# Building an antibody against YuzB, one change at a time

The antibody in this post covers a patch of YuzB made from helices and the loops beside them. One helical stretch offers Glu18, Ile22 and Lys25. Another runs from Pro61 to Glu74, with greasy residues such as Ala62, Val65 and Ile72 set among the acids Glu66 and Glu73. Around them lie the chain's first residues, a loop at Asp26 to Asn28, and the tail from Asn75 to Phe78. The target is the UPF0349 protein YuzB from Bacillales.

Target sequence: MNPMIEFCVSNLAHGSQEARAILEKDPNLDVLEYGCLSYCGTCMESLFALVNGEVVMGETPAELVENIYTFIEENPMF

The binder is an antibody Fv with a heavy chain (HC) and a light chain (LC), each numbered straight through from its own first residue.

Starting design: VH: QVQLVQSGAEVKKPGSSVKVSCKASGGTFNSLITSWVRQAPGQGLEWMGSINPRYGTTNYAQKFQGRVTITADESTSTAYMELSSLRSEDTAVYYCARQYFPFLAHWGQGTLVTVSS VL: DIQMTQSPSSVSASVGDRVTITCRASQGDDYSLNWYQQKPGKAPKLLIYAAKFLKSGVPSRFSGSGSGTDFTLTISSLQPEDFATYYCQQYDNTFTFGQGTKVEIK

The predicted pose of the binder on its target:
């Protein structure tokens, strides 16, 4: 089962679009977007995605991508 | 941070095989792909192949197809690269690296394999 | 397979100089073009990924640019610790490295 990466449309507009573009090319990830993920406060403060339901944040698209892969590596899929 | 620690240097004769190990610590081994890259003295980097330990799938560079075998042992968090039918031009430093999709994020320290008669 | 050509093969420059290294890929995908630094006796280190994104901890004097088939790594003000060999790399199911560019400090 692939890790699931979920982006909020509002956060994509805020700046996470480039992180989504990098991650969606990875065939070992399931990358999805939704209109609202109920993280409106987070959406205004930083870039973020949900990784298997957990919030992962970054101040830049690059930092977000790195933090997502680090989270996957440090958190087993059990 | 994940760290990759490789087995020690080896001296081999032509025609033999070598098996280099790469142990991951500080993260989960089977969540990401491990790649192998070698570098002959004074030469550039040459990708050899990879393993996705989650699915057990391997991908080998055409140049090494038939001579290279990459395996993983999930219980010990260790990947292995075995190169057979060694020749003098196989003398190189062999690196393992953790693949964050299209790039190699974390590299092992390298293992020198010397092939000489 | 993708063909990668780096230029120049080597450059000799003074501290403070602007250094530019180019990489031409036989086919383009900006998100799969990466740059590595390697010092003698050490493993390579990722500097830049997806053509333009600095890996965390990399000094801001490094930058990446370009698109399609032509890409550039720039060091805006060369420092003594930047003496190294630099490799571009493209991914298309396999990894292809450029031949490397050695940067020497005068």
């Amino acid at each position: 089962m692939n890790p699931m990466i979920e982006f909020c449309v509002s956060n994509l507009a805020h700046g996470s679009q480039e992180a989504r573009a990098i991650l969606e090319k990875d065939p070992n990830l399931d990358v999805l977007e939704y209109g609202c993920l109920s993280y409106c406060g987070t959406c205004m403060e930083s870039l973020f995605a949900l990784v298997n339901g957990e919030v992962v944040m970054g101040e830049t698209p690059a930092e977000l991508v790195e933090n997502i892969y680090t989270f996957i590596e440090e958190n087993p899929m059990f | 941070q994940v760290q990759l620690v490789q087995s020690g240097a080896e001296v081999k004769k032509p025609g033999s095989s070598v098996k280099v190990s790469c142990k991951a610590s500080g993260g989960t081994f089977n969540s990401l792909i491990t790649s192998w890259v070698r570098q002959a003295p004074g030469q550039g980097l040459e990708w050899m192949g990879s393993i996705n330990p989650r699915y057990g799938t391997t991908n080998y560079a055409q140049k090494f197809q038939g001579r290279v075998t990459i395996t993983a042992d999930e219980s010990t968090s260790t990947a292995y690269m075995e190169l057979s039918s060694l020749r003098s031009e196989d003398t190189a430093v062999y690196y393992c690296a953790r693949q964050y999709f299209p790039f190699l994020a974390h590299w092992g320290q390298g293992t020198l394999v010397t092939v000489s008669s | 397979d993708i063909q990668m050509t780096q230029s120049p093969s080597s450059v000799s420059a003074s501290v403070g100089d602007r250094v530019t290294i180019t990489c031409r890929a036989s086919q383009g995908d900006d998100y799969s073009l990466n740059w590595y630094q390697q010092k003698p006796g050490k493993a390579p280190k990722l500097l830049i990924y997806a053509a333009k994104f600095l890996k965390s901890g990399v000094p801001s004097r490094f930058s990446g640019s370009g698109s399609g088939t032509d890409f550039t790594l720039t060091i805006s003000s060369l420092q003594p610790e930047d003496f190294a060999t630099y490799y571009c790399q493209q991914y298309d199911n396999t990894f292809t490295f450029g031949q490397g560019t050695k940067v020497e400090i005068k």

At the start, HC Arg98 forms a salt bridge with the target's Glu73, and HC Phe101 sits against Lys25, Asp26 and Pro27. On the light chain, Tyr49 and Ser56 hydrogen-bond around Ala62 and Glu66. Structures and binding verdicts alike come from a structure prediction model's rating of the interface, and nothing was tested in a lab. Each candidate changes the working design, and replaces it only if rated better.

## 1. HC Tyr100, LC Asp29, LC Phe53, LC Ser56

The first candidate carried HC Tyr100→Ser, LC Asp29→Ser, LC Phe53→Pro and LC Ser56→Phe. It was less likely to bind, by the model, so the working design stayed as it was. Tyr100, in CDR-H3, had rested on the target's Tyr69 and hydrogen-bonded to Glu73. Asp29 had paired with Lys25, Phe53 had covered Glu18, Ile22 and Ala62, and Ser56 had bonded to Glu66. The model gave the candidate no reliable placement, so its new contacts can't be read. Losing two aromatic rings and a charge may have contributed.

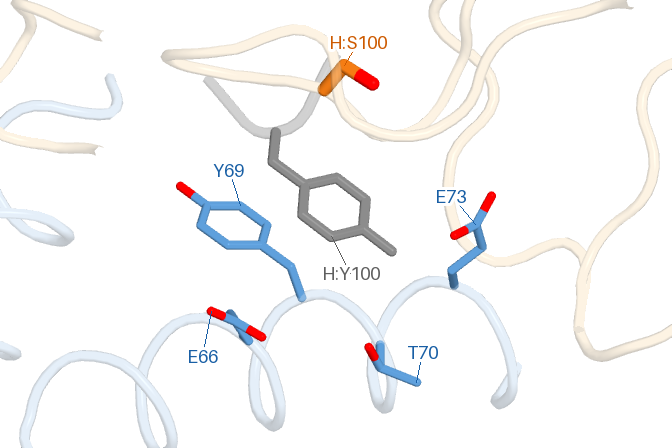
HC Tyr100→Ser near target residues Glu66, Tyr69, Thr70 and Glu73, with the old side chain in gray, the new one in orange, the target in blue, and the variant laid onto the earlier pose. Each close-up shows one of several predicted models, with close polar atoms joined by dashes; the text counts only contacts that most of the models share.

## 2. HC Gly27, HC Ser31, LC Ser56

Next came HC Gly27→Phe, HC Ser31→Gly and LC Ser56→Gly. The model rated this candidate less likely to bind, and it was set aside. In CDR-H1, Phe27 settled against the target's Glu73, which Gly27 had hardly met, but Gly31 lost Ser31's contact with Ile72. In CDR-L2, Gly56 kept the backbone hydrogen bond to Glu66 and lost the side chain's own. A plausible reason is that glycine has no side chain to replace either lost contact.

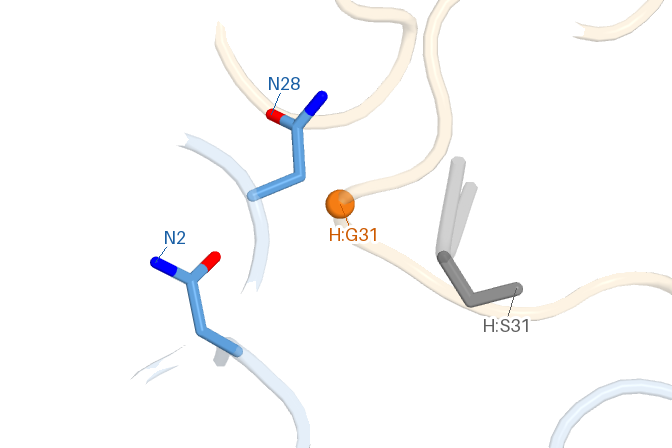
HC Ser31→Gly near target residues Asn2 and Asn28, with the old binder laid onto the new pose.

## 3. HC Ser31, HC Tyr55, HC Phe103

This candidate combined HC Ser31→Asn, HC Tyr55→Lys and HC Phe103→Trp. It was more likely to bind, by the model, and all three mutations were carried forward. Asn31 still touched the target's Ile72, and its side chain now hydrogen-bonded to the backbone of Ile72 and Asn75. In CDR-H2, Tyr55 had bonded to Asn2; Lys55 reached both Asn2 and Asn28. In CDR-H3, Phe103 had lacked a stable contact, while Trp103 lay against Ile22, Val65 and Tyr69. The larger ring and the added polar contacts probably helped, though the three can't be separated.

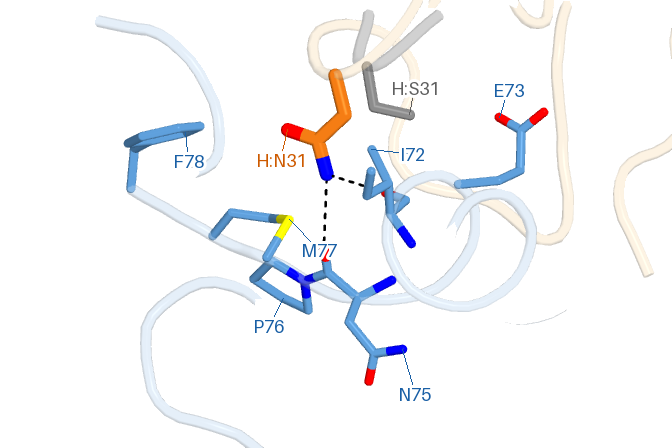
HC Ser31→Asn near target residues Ile72, Glu73, Asn75, Pro76, Met77 and Phe78.

## 4. HC Phe101, HC Trp103, LC Tyr31

HC Phe101→Ile, HC Trp103→Tyr and LC Tyr31→Phe were tried together. By the model's estimate, binding became less likely, and the working design was kept. Ile101 held on to the target's Lys25 and Asp26 but lost Pro27, while its backbone gained a hydrogen bond to Tyr69. Tyr103 gave up Ile22, Val65 and Tyr69 for a faint touch on Glu66. In CDR-L1, Phe31 kept Ala21 and Ile22 but dropped Glu18 and Lys25. The likeliest cost is the greasy surface that Trp103 had covered.

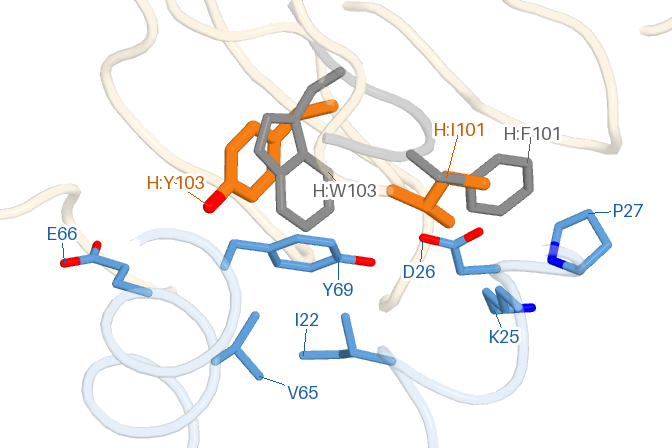
HC Phe101→Ile and HC Trp103→Tyr near target residues Ile22, Lys25, Asp26, Pro27, Val65, Glu66 and Tyr69.

## 5. HC Gly27, HC Lys55, LC Lys55, LC Ser56

Both chains have a lysine at position 55, and both were changed here: HC Gly27→Arg, HC Lys55→Tyr, LC Lys55→Tyr and LC Ser56→Asn. The candidate was predicted less likely to bind and was not kept. Arg27 gained a salt bridge with the target's Glu74. HC Tyr55 lay against Asn28 without the lysine's hydrogen bonds to Asn2 and Asn28. LC Tyr55 swapped a salt bridge with Glu66 for a hydrogen bond and contact with Ala62, and Asn56 lost Glu66 altogether. The binder also shifted on the target, so one new charge pair perhaps couldn't offset several losses.

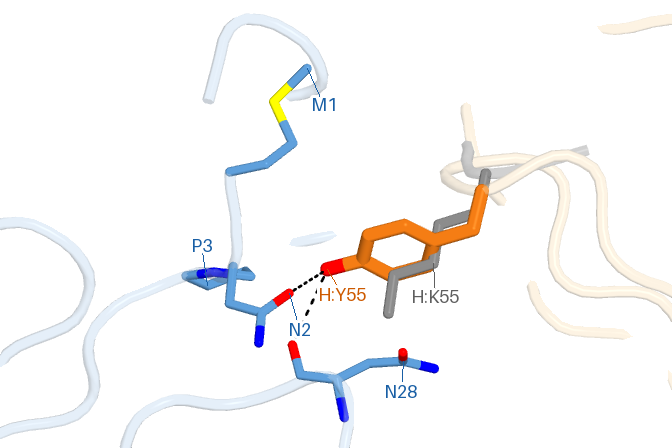
HC Lys55→Tyr near target residues Met1, Asn2, Pro3 and Asn28, with the old binder laid onto the new pose.

## 6. HC Gly26, HC Arg98, LC Tyr31

The mutations here were HC Gly26→Leu, HC Arg98→Gly and LC Tyr31→Val. Binding was less likely, by the model, and the working design stood. Leu26 found no lasting contact. Gly98 could not form Arg98's salt bridge with the target's Glu73, and Val31 kept only Lys25 of the four residues Tyr31 had touched. Removing a positive charge that faced an acid is a reasonable explanation, with the smaller LC side chain perhaps adding to it.

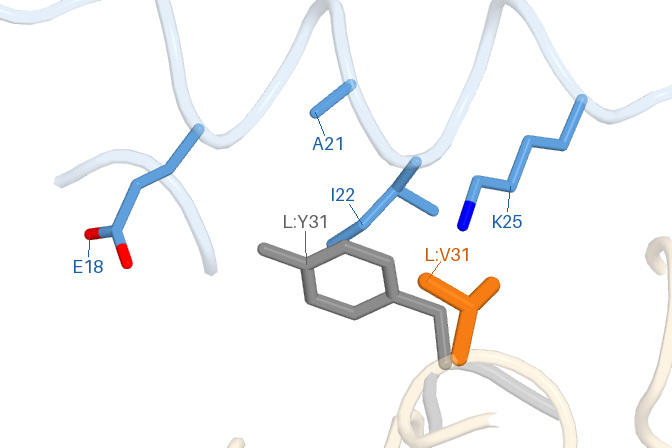
LC Tyr31→Val near target residues Glu18, Ala21, Ile22 and Lys25.

## 7. HC Asn31, LC Tyr31, LC Ser56

Position 31 changed in both chains: HC Asn31→Leu and LC Tyr31→Arg, alongside LC Ser56→His. The model considered this candidate far less likely to bind, and it was dropped. HC Leu31 left the target's Ile72 and Asn75 for Pro3, with a backbone hydrogen bond to Asn28. LC Arg31 only grazed Glu18, Ala21 and Ile22, and His56 lost both hydrogen bonds to Glu66. Leucine's side chain can't hydrogen-bond as asparagine's did, which may be part of the cost.

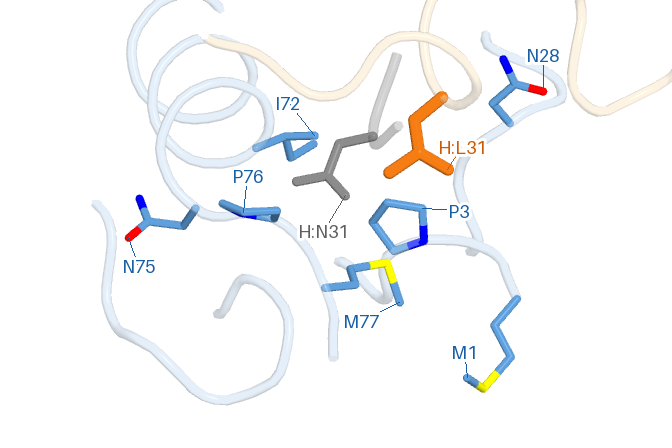
HC Asn31→Leu near target residues Met1, Pro3, Asn28, Ile72, Asn75, Pro76 and Met77.

## 8. HC Asn31, HC Leu32, HC Arg54

Here the candidate had HC Asn31→Asp, HC Leu32→Val and HC Arg54→Lys. It came out less likely to bind in the model's view, leaving the working design unchanged. Asp31 lost the hydrogen bonds to the backbone of the target's Ile72 and Asn75. Val32 no longer reached Ile72 and only brushed Glu73. In CDR-H2, Lys54 kept Arg54's hydrogen bond to the backbone of Met1 but lost contact with Phe78. The shorter valine probably covers less of the helix than leucine did.

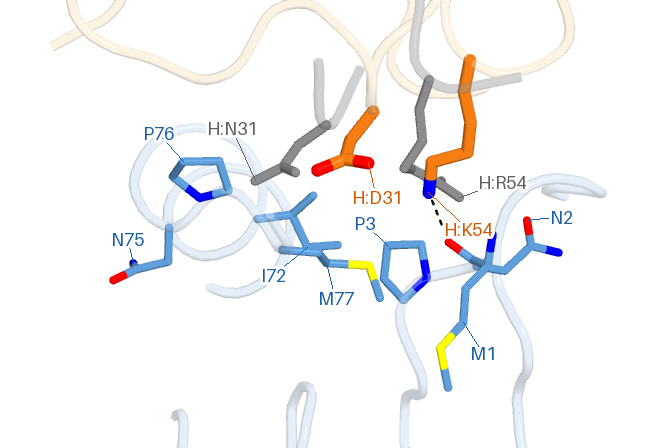
HC Asn31→Asp and HC Arg54→Lys near target residues Met1, Asn2, Pro3, Ile72, Asn75, Pro76 and Met77.

## 9. HC Lys55, HC Phe101, LC Tyr31

HC Lys55→Thr, HC Phe101→Lys and LC Tyr31→Trp made up this candidate. It was much less likely to bind, by the model, and went no further. Lys55 had hydrogen-bonded to the target's Asn2 and Asn28, Phe101 had covered Lys25, Asp26 and Pro27, and Tyr31 had touched Glu18, Ala21, Ile22 and Lys25. No trustworthy pose came back, so the replacements' contacts are unknown. Putting a positive charge where a greasy ring had sat beside Lys25 is one likely problem.

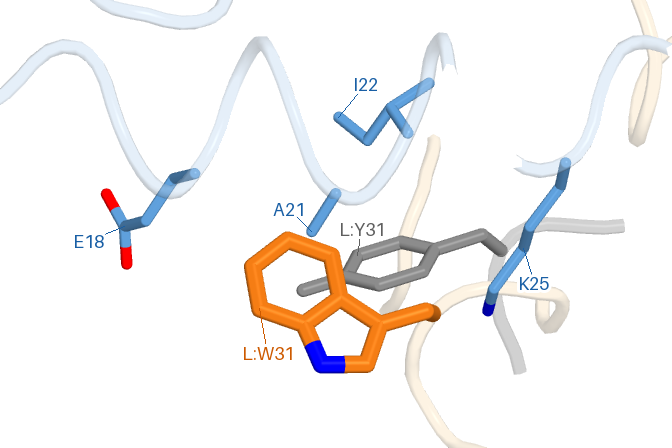
LC Tyr31→Trp near target residues Glu18, Ala21, Ile22 and Lys25.

## 10. HC Tyr100, LC Asp29, LC Tyr49

This round brought HC Tyr100→Thr, LC Asp29→Phe and LC Tyr49→Arg. Predicted binding was far less likely, and the working design remained in place. Tyr100 had rested on the target's Tyr69 and Glu73 and hydrogen-bonded to Glu73. Asp29 had paired with Lys25. Tyr49, a framework residue, had hydrogen-bonded to the backbone of Ala62. The model couldn't place this candidate with confidence, so only the old contacts are informative. Threonine lacks the aromatic ring that had met Tyr69, a probable loss.

## 11. HC Thr57, HC Thr58, HC Tyr100, LC Lys52

The candidate carried HC Thr57→Glu, HC Thr58→Ile, HC Tyr100→Phe and LC Lys52→Asp. It was more likely to bind, by the model, and became the working design with all four mutations. Phe100 stayed against the target's Tyr69 and Glu73 while losing Tyr100's hydrogen bond to Glu73. In CDR-L2, Asp52 gave up a salt bridge with Glu18, and LC Asp29 lost its contact with Lys25. The CDR-H2 residues Glu57 and Ile58 had no lasting contact, as before. HC Thr28 gained contacts with Glu73, Asn75 and Pro76, but the contacts don't clearly explain the gain.

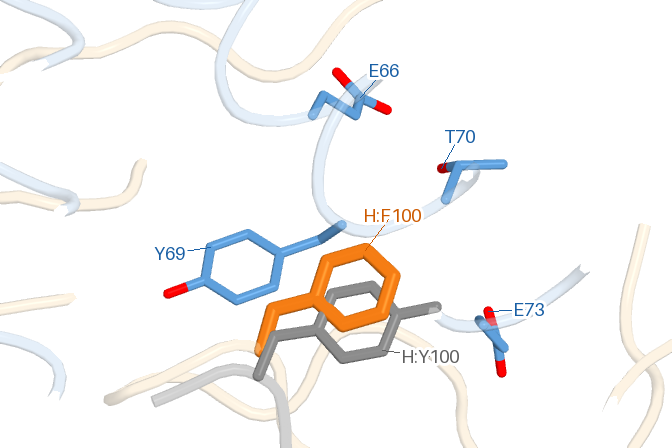
HC Tyr100→Phe near target residues Glu66, Tyr69, Thr70 and Glu73.

## 12. HC Leu32, HC Phe101, LC Tyr49, LC Lys55

HC Leu32→Met, HC Phe101→Trp, LC Tyr49→Pro and LC Lys55→Ile came next. The model judged binding far less likely, and the working design was retained. Trp101 kept the target's Lys25, Asp26 and Pro27, and Met32 kept Glu73 but not Ile72. Pro49 lost Tyr49's hydrogen bond to the backbone of Ala62 and its contact with Ala62 and Val65. Ile55 still touched Glu66, but a neutral side chain can't form the lysine's salt bridge, a likely part of the drop.

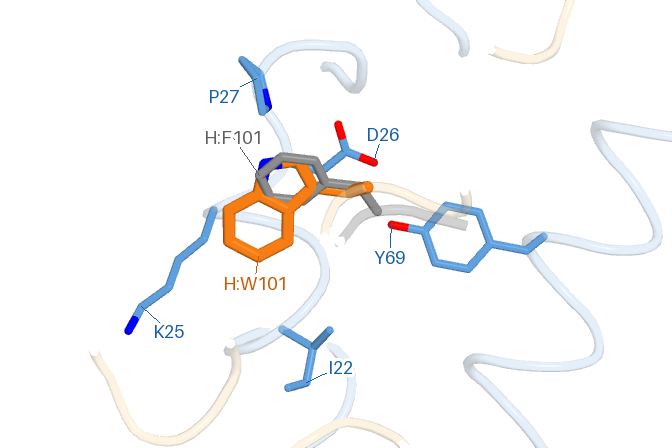
HC Phe101→Trp near target residues Ile22, Lys25, Asp26, Pro27 and Tyr69.

## 13. HC Phe101, LC Tyr49, LC Phe53, LC Lys55

This set was HC Phe101→Val, LC Tyr49→Leu, LC Phe53→Trp and LC Lys55→Glu. It proved far less likely to bind, by the model, and was discarded. Val101 lost all of Phe101's contacts, and Leu49 retained only a slight touch on the target's Ile22. Trp53 did find new contacts, including a hydrogen bond to the backbone of Glu18. Glu55, however, sat near Glu66, where like charges should repel. The binder shifted as well.

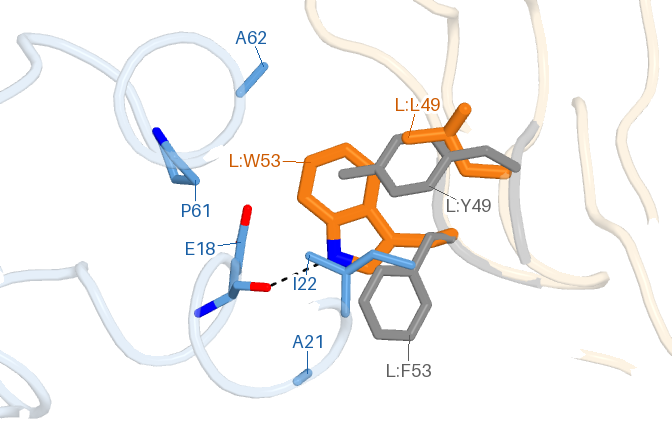
LC Phe53→Trp and LC Tyr49→Leu near target residues Glu18, Ala21, Ile22, Pro61 and Ala62, with the old binder laid onto the new pose.

## 14. HC Leu32, LC Tyr49, LC Leu54, LC Lys55

Four mutations were combined: HC Leu32→Pro, LC Tyr49→Leu, LC Leu54→Ile and LC Lys55→Arg. Binding was much less likely, in the model's estimate, so the previous design carried on. Arg55 kept the salt bridge with the target's Glu66 and lay against it too. Pro32 lost Ile72 and Glu73, Leu49 kept Ala62 but not Tyr49's hydrogen bond, and Ile54 met nothing firmly. The pose moved, and HC Asn31 lost its contacts with Ile72. Retaining the positive charge at LC 55 evidently didn't offset the rest.

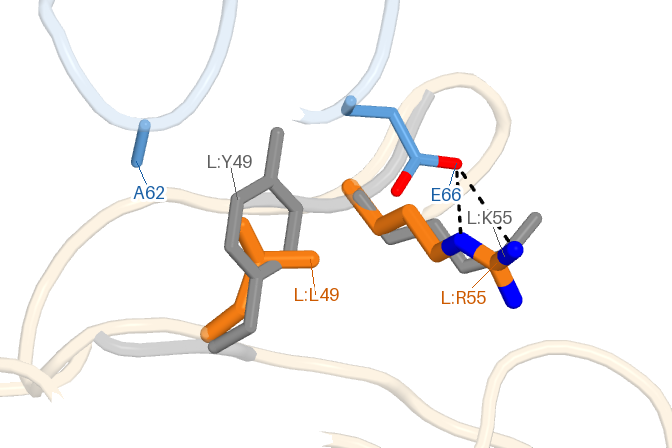
LC Tyr49→Leu and LC Lys55→Arg near target residues Ala62 and Glu66, with the old binder laid onto the new pose.

## 15. HC Gly27, HC Arg98, HC Trp103, LC Lys55

The changes were HC Gly27→His, HC Arg98→Asn, HC Trp103→Ile and LC Lys55→Asn. This candidate was far less likely to bind, by the model, and the working design held. Arg98 had paired with the target's Glu73 and Lys55 with Glu66, while Trp103 had covered Ile22, Val65 and Tyr69. The new pose was too uncertain to show what replaced them. Two positive charges facing acids were lost at once, which probably mattered.

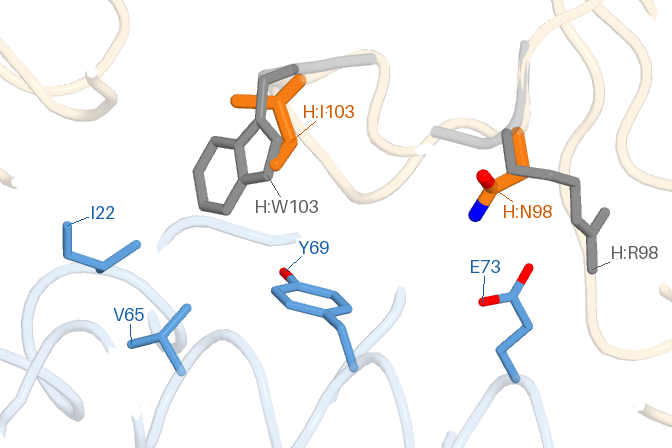
HC Trp103→Ile and HC Arg98→Asn near target residues Ile22, Val65, Tyr69 and Glu73, with the variant laid onto the earlier pose.

## 16. HC Thr28, HC Asn31, LC Tyr49

In this candidate, HC Thr28→Lys and HC Asn31→Gln joined LC Tyr49→Ser. The prediction was far less likely to bind, and none of the three was adopted. Thr28 had hydrogen-bonded to the target's Glu73 through both backbone and side chain; Lys28 kept only a contact with Pro76. Gln31 touched Ile72 and Pro76 without Asn31's hydrogen bonds. Ser49 scarcely met Ala62, perhaps because it is so much smaller than tyrosine.

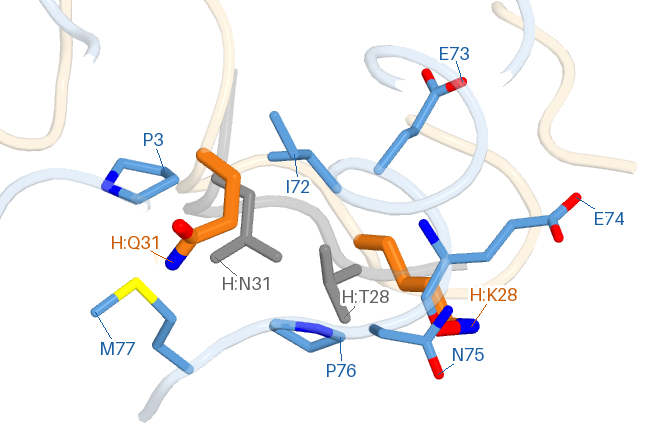
HC Asn31→Gln and HC Thr28→Lys near target residues Pro3, Ile72, Glu73, Glu74, Asn75, Pro76 and Met77.

## 17. HC Asn31, HC Leu32, HC Ile33, HC Arg54

All the mutations fell on the heavy chain: Asn31→Gln, Leu32→Glu, Ile33→Tyr and Arg54→Tyr. The model found the result far less likely to bind, and the working design was unaffected. Gln31 moved to the target's Met77, and Tyr54 touched Met1 but lost the hydrogen bond to its backbone and the contact with Phe78. Tyr33, like Ile33, only skimmed Asn28. Glu32 replaced a greasy contact with a negative charge near Glu73, a probable source of repulsion.

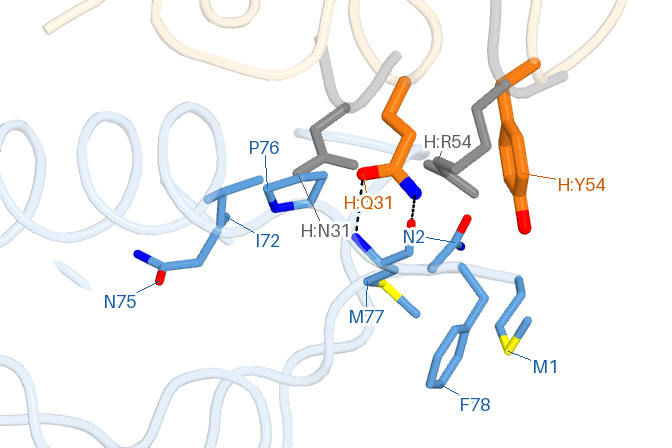
HC Asn31→Gln and HC Arg54→Tyr near target residues Met1, Asn2, Ile72, Asn75, Pro76, Met77 and Phe78.

## 18. HC Thr28, HC Asn31, HC Phe101, LC Phe53

HC Thr28→Lys, HC Asn31→His, HC Phe101→Glu and LC Phe53→Tyr were introduced together. Binding was far less likely, by the model, and the working design kept its place. Thr28 and Asn31 had bonded along the target's Glu73 to Asn75 stretch, Phe101 had covered Lys25, Asp26 and Pro27, and Phe53 had covered Ile22, Pro61 and Ala62. The model settled on no dependable pose. Replacing Phe101's greasy ring with a charge is a likely contributor.

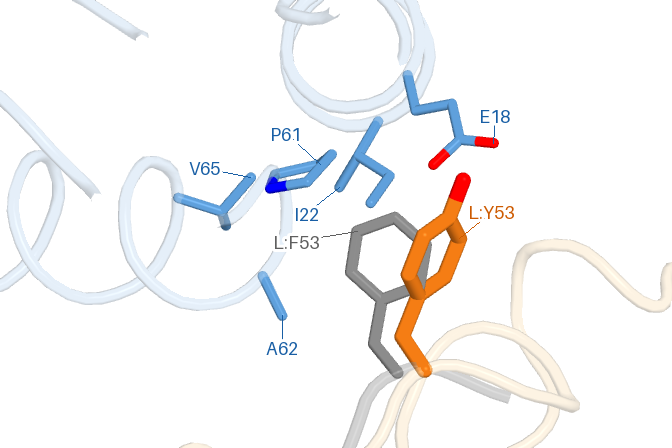
LC Phe53→Tyr near target residues Glu18, Ile22, Pro61, Ala62 and Val65.

## The final design

The best design overall is the one from candidate 11, which also carries the three mutations from candidate 3. The model rates it far more likely to bind than the starting design, with moderate confidence in its interface.

Final design: VH: QVQLVQSGAEVKKPGSSVKVSCKASGGTFNNLITSWVRQAPGQGLEWMGSINPRKGEINYAQKFQGRVTITADESTSTAYMELSSLRSEDTAVYYCARQFFPWLAHWGQGTLVTVSS VL: DIQMTQSPSSVSASVGDRVTITCRASQGDDYSLNWYQQKPGKAPKLLIYAADFLKSGVPSRFSGSGSGTDFTLTISSLQPEDFATYYCQQYDNTFTFGQGTKVEIK

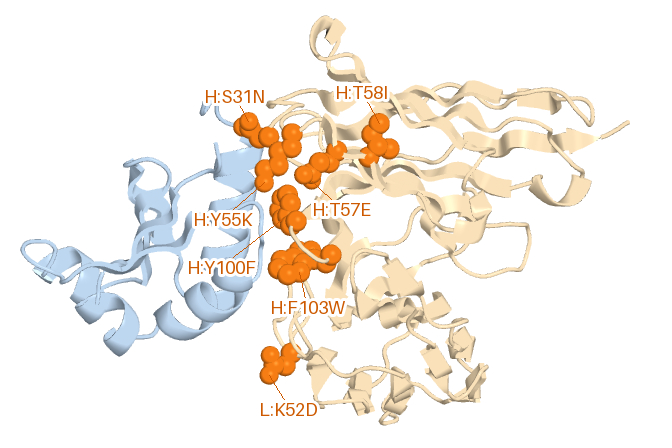
The whole final complex, with the target in pale blue, the binder in pale orange, and the side chains that differ from the start as orange spheres.

## What this target wants from a binder

The mutations always came in groups, so these lessons are what the predictions favor, not proof about any single residue.

Along the target's acidic helix, the predictions favor positive charge at two places: HC Arg98 facing Glu73, and LC Lys55 facing Glu66. Neutral replacements appeared only in weaker candidates, as did glutamate at LC 55. Arginine there kept the salt bridge, but in a candidate with other losses, so it remains an open question.

The greasy parts want broad side chains. HC Trp103 covers Ile22, Val65 and Tyr69, and neither tyrosine nor isoleucine held that contact where a pose could be read. HC Phe101 suits the Lys25 to Pro27 corner; charged and smaller replacements did poorly, while tryptophan kept the contacts in a candidate that failed for unclear reasons. At HC 100, an aromatic ring against Tyr69 looks more important than tyrosine's hydroxyl, since phenylalanine was in an improved design and serine and threonine were not. HC Leu32 and LC Phe53 are also best left alone on this evidence.

Other positions need a precise polar fit. HC Asn31 bonds to the backbone of Ile72 and Asn75, and none of its tested replacements did better, not even the similar aspartate and glutamine. HC Thr28, HC Lys55, LC Tyr49 and LC Ser56 likewise hold hydrogen bonds that their replacements mostly lost.

What to avoid is negative charge close to Glu66 or Glu73, shrinking the aromatic residues, and trading several working contacts for one new one. The salt bridge from LC Lys52 to Glu18 seems dispensable, as the final design lacks it, though its loss came with three other mutations.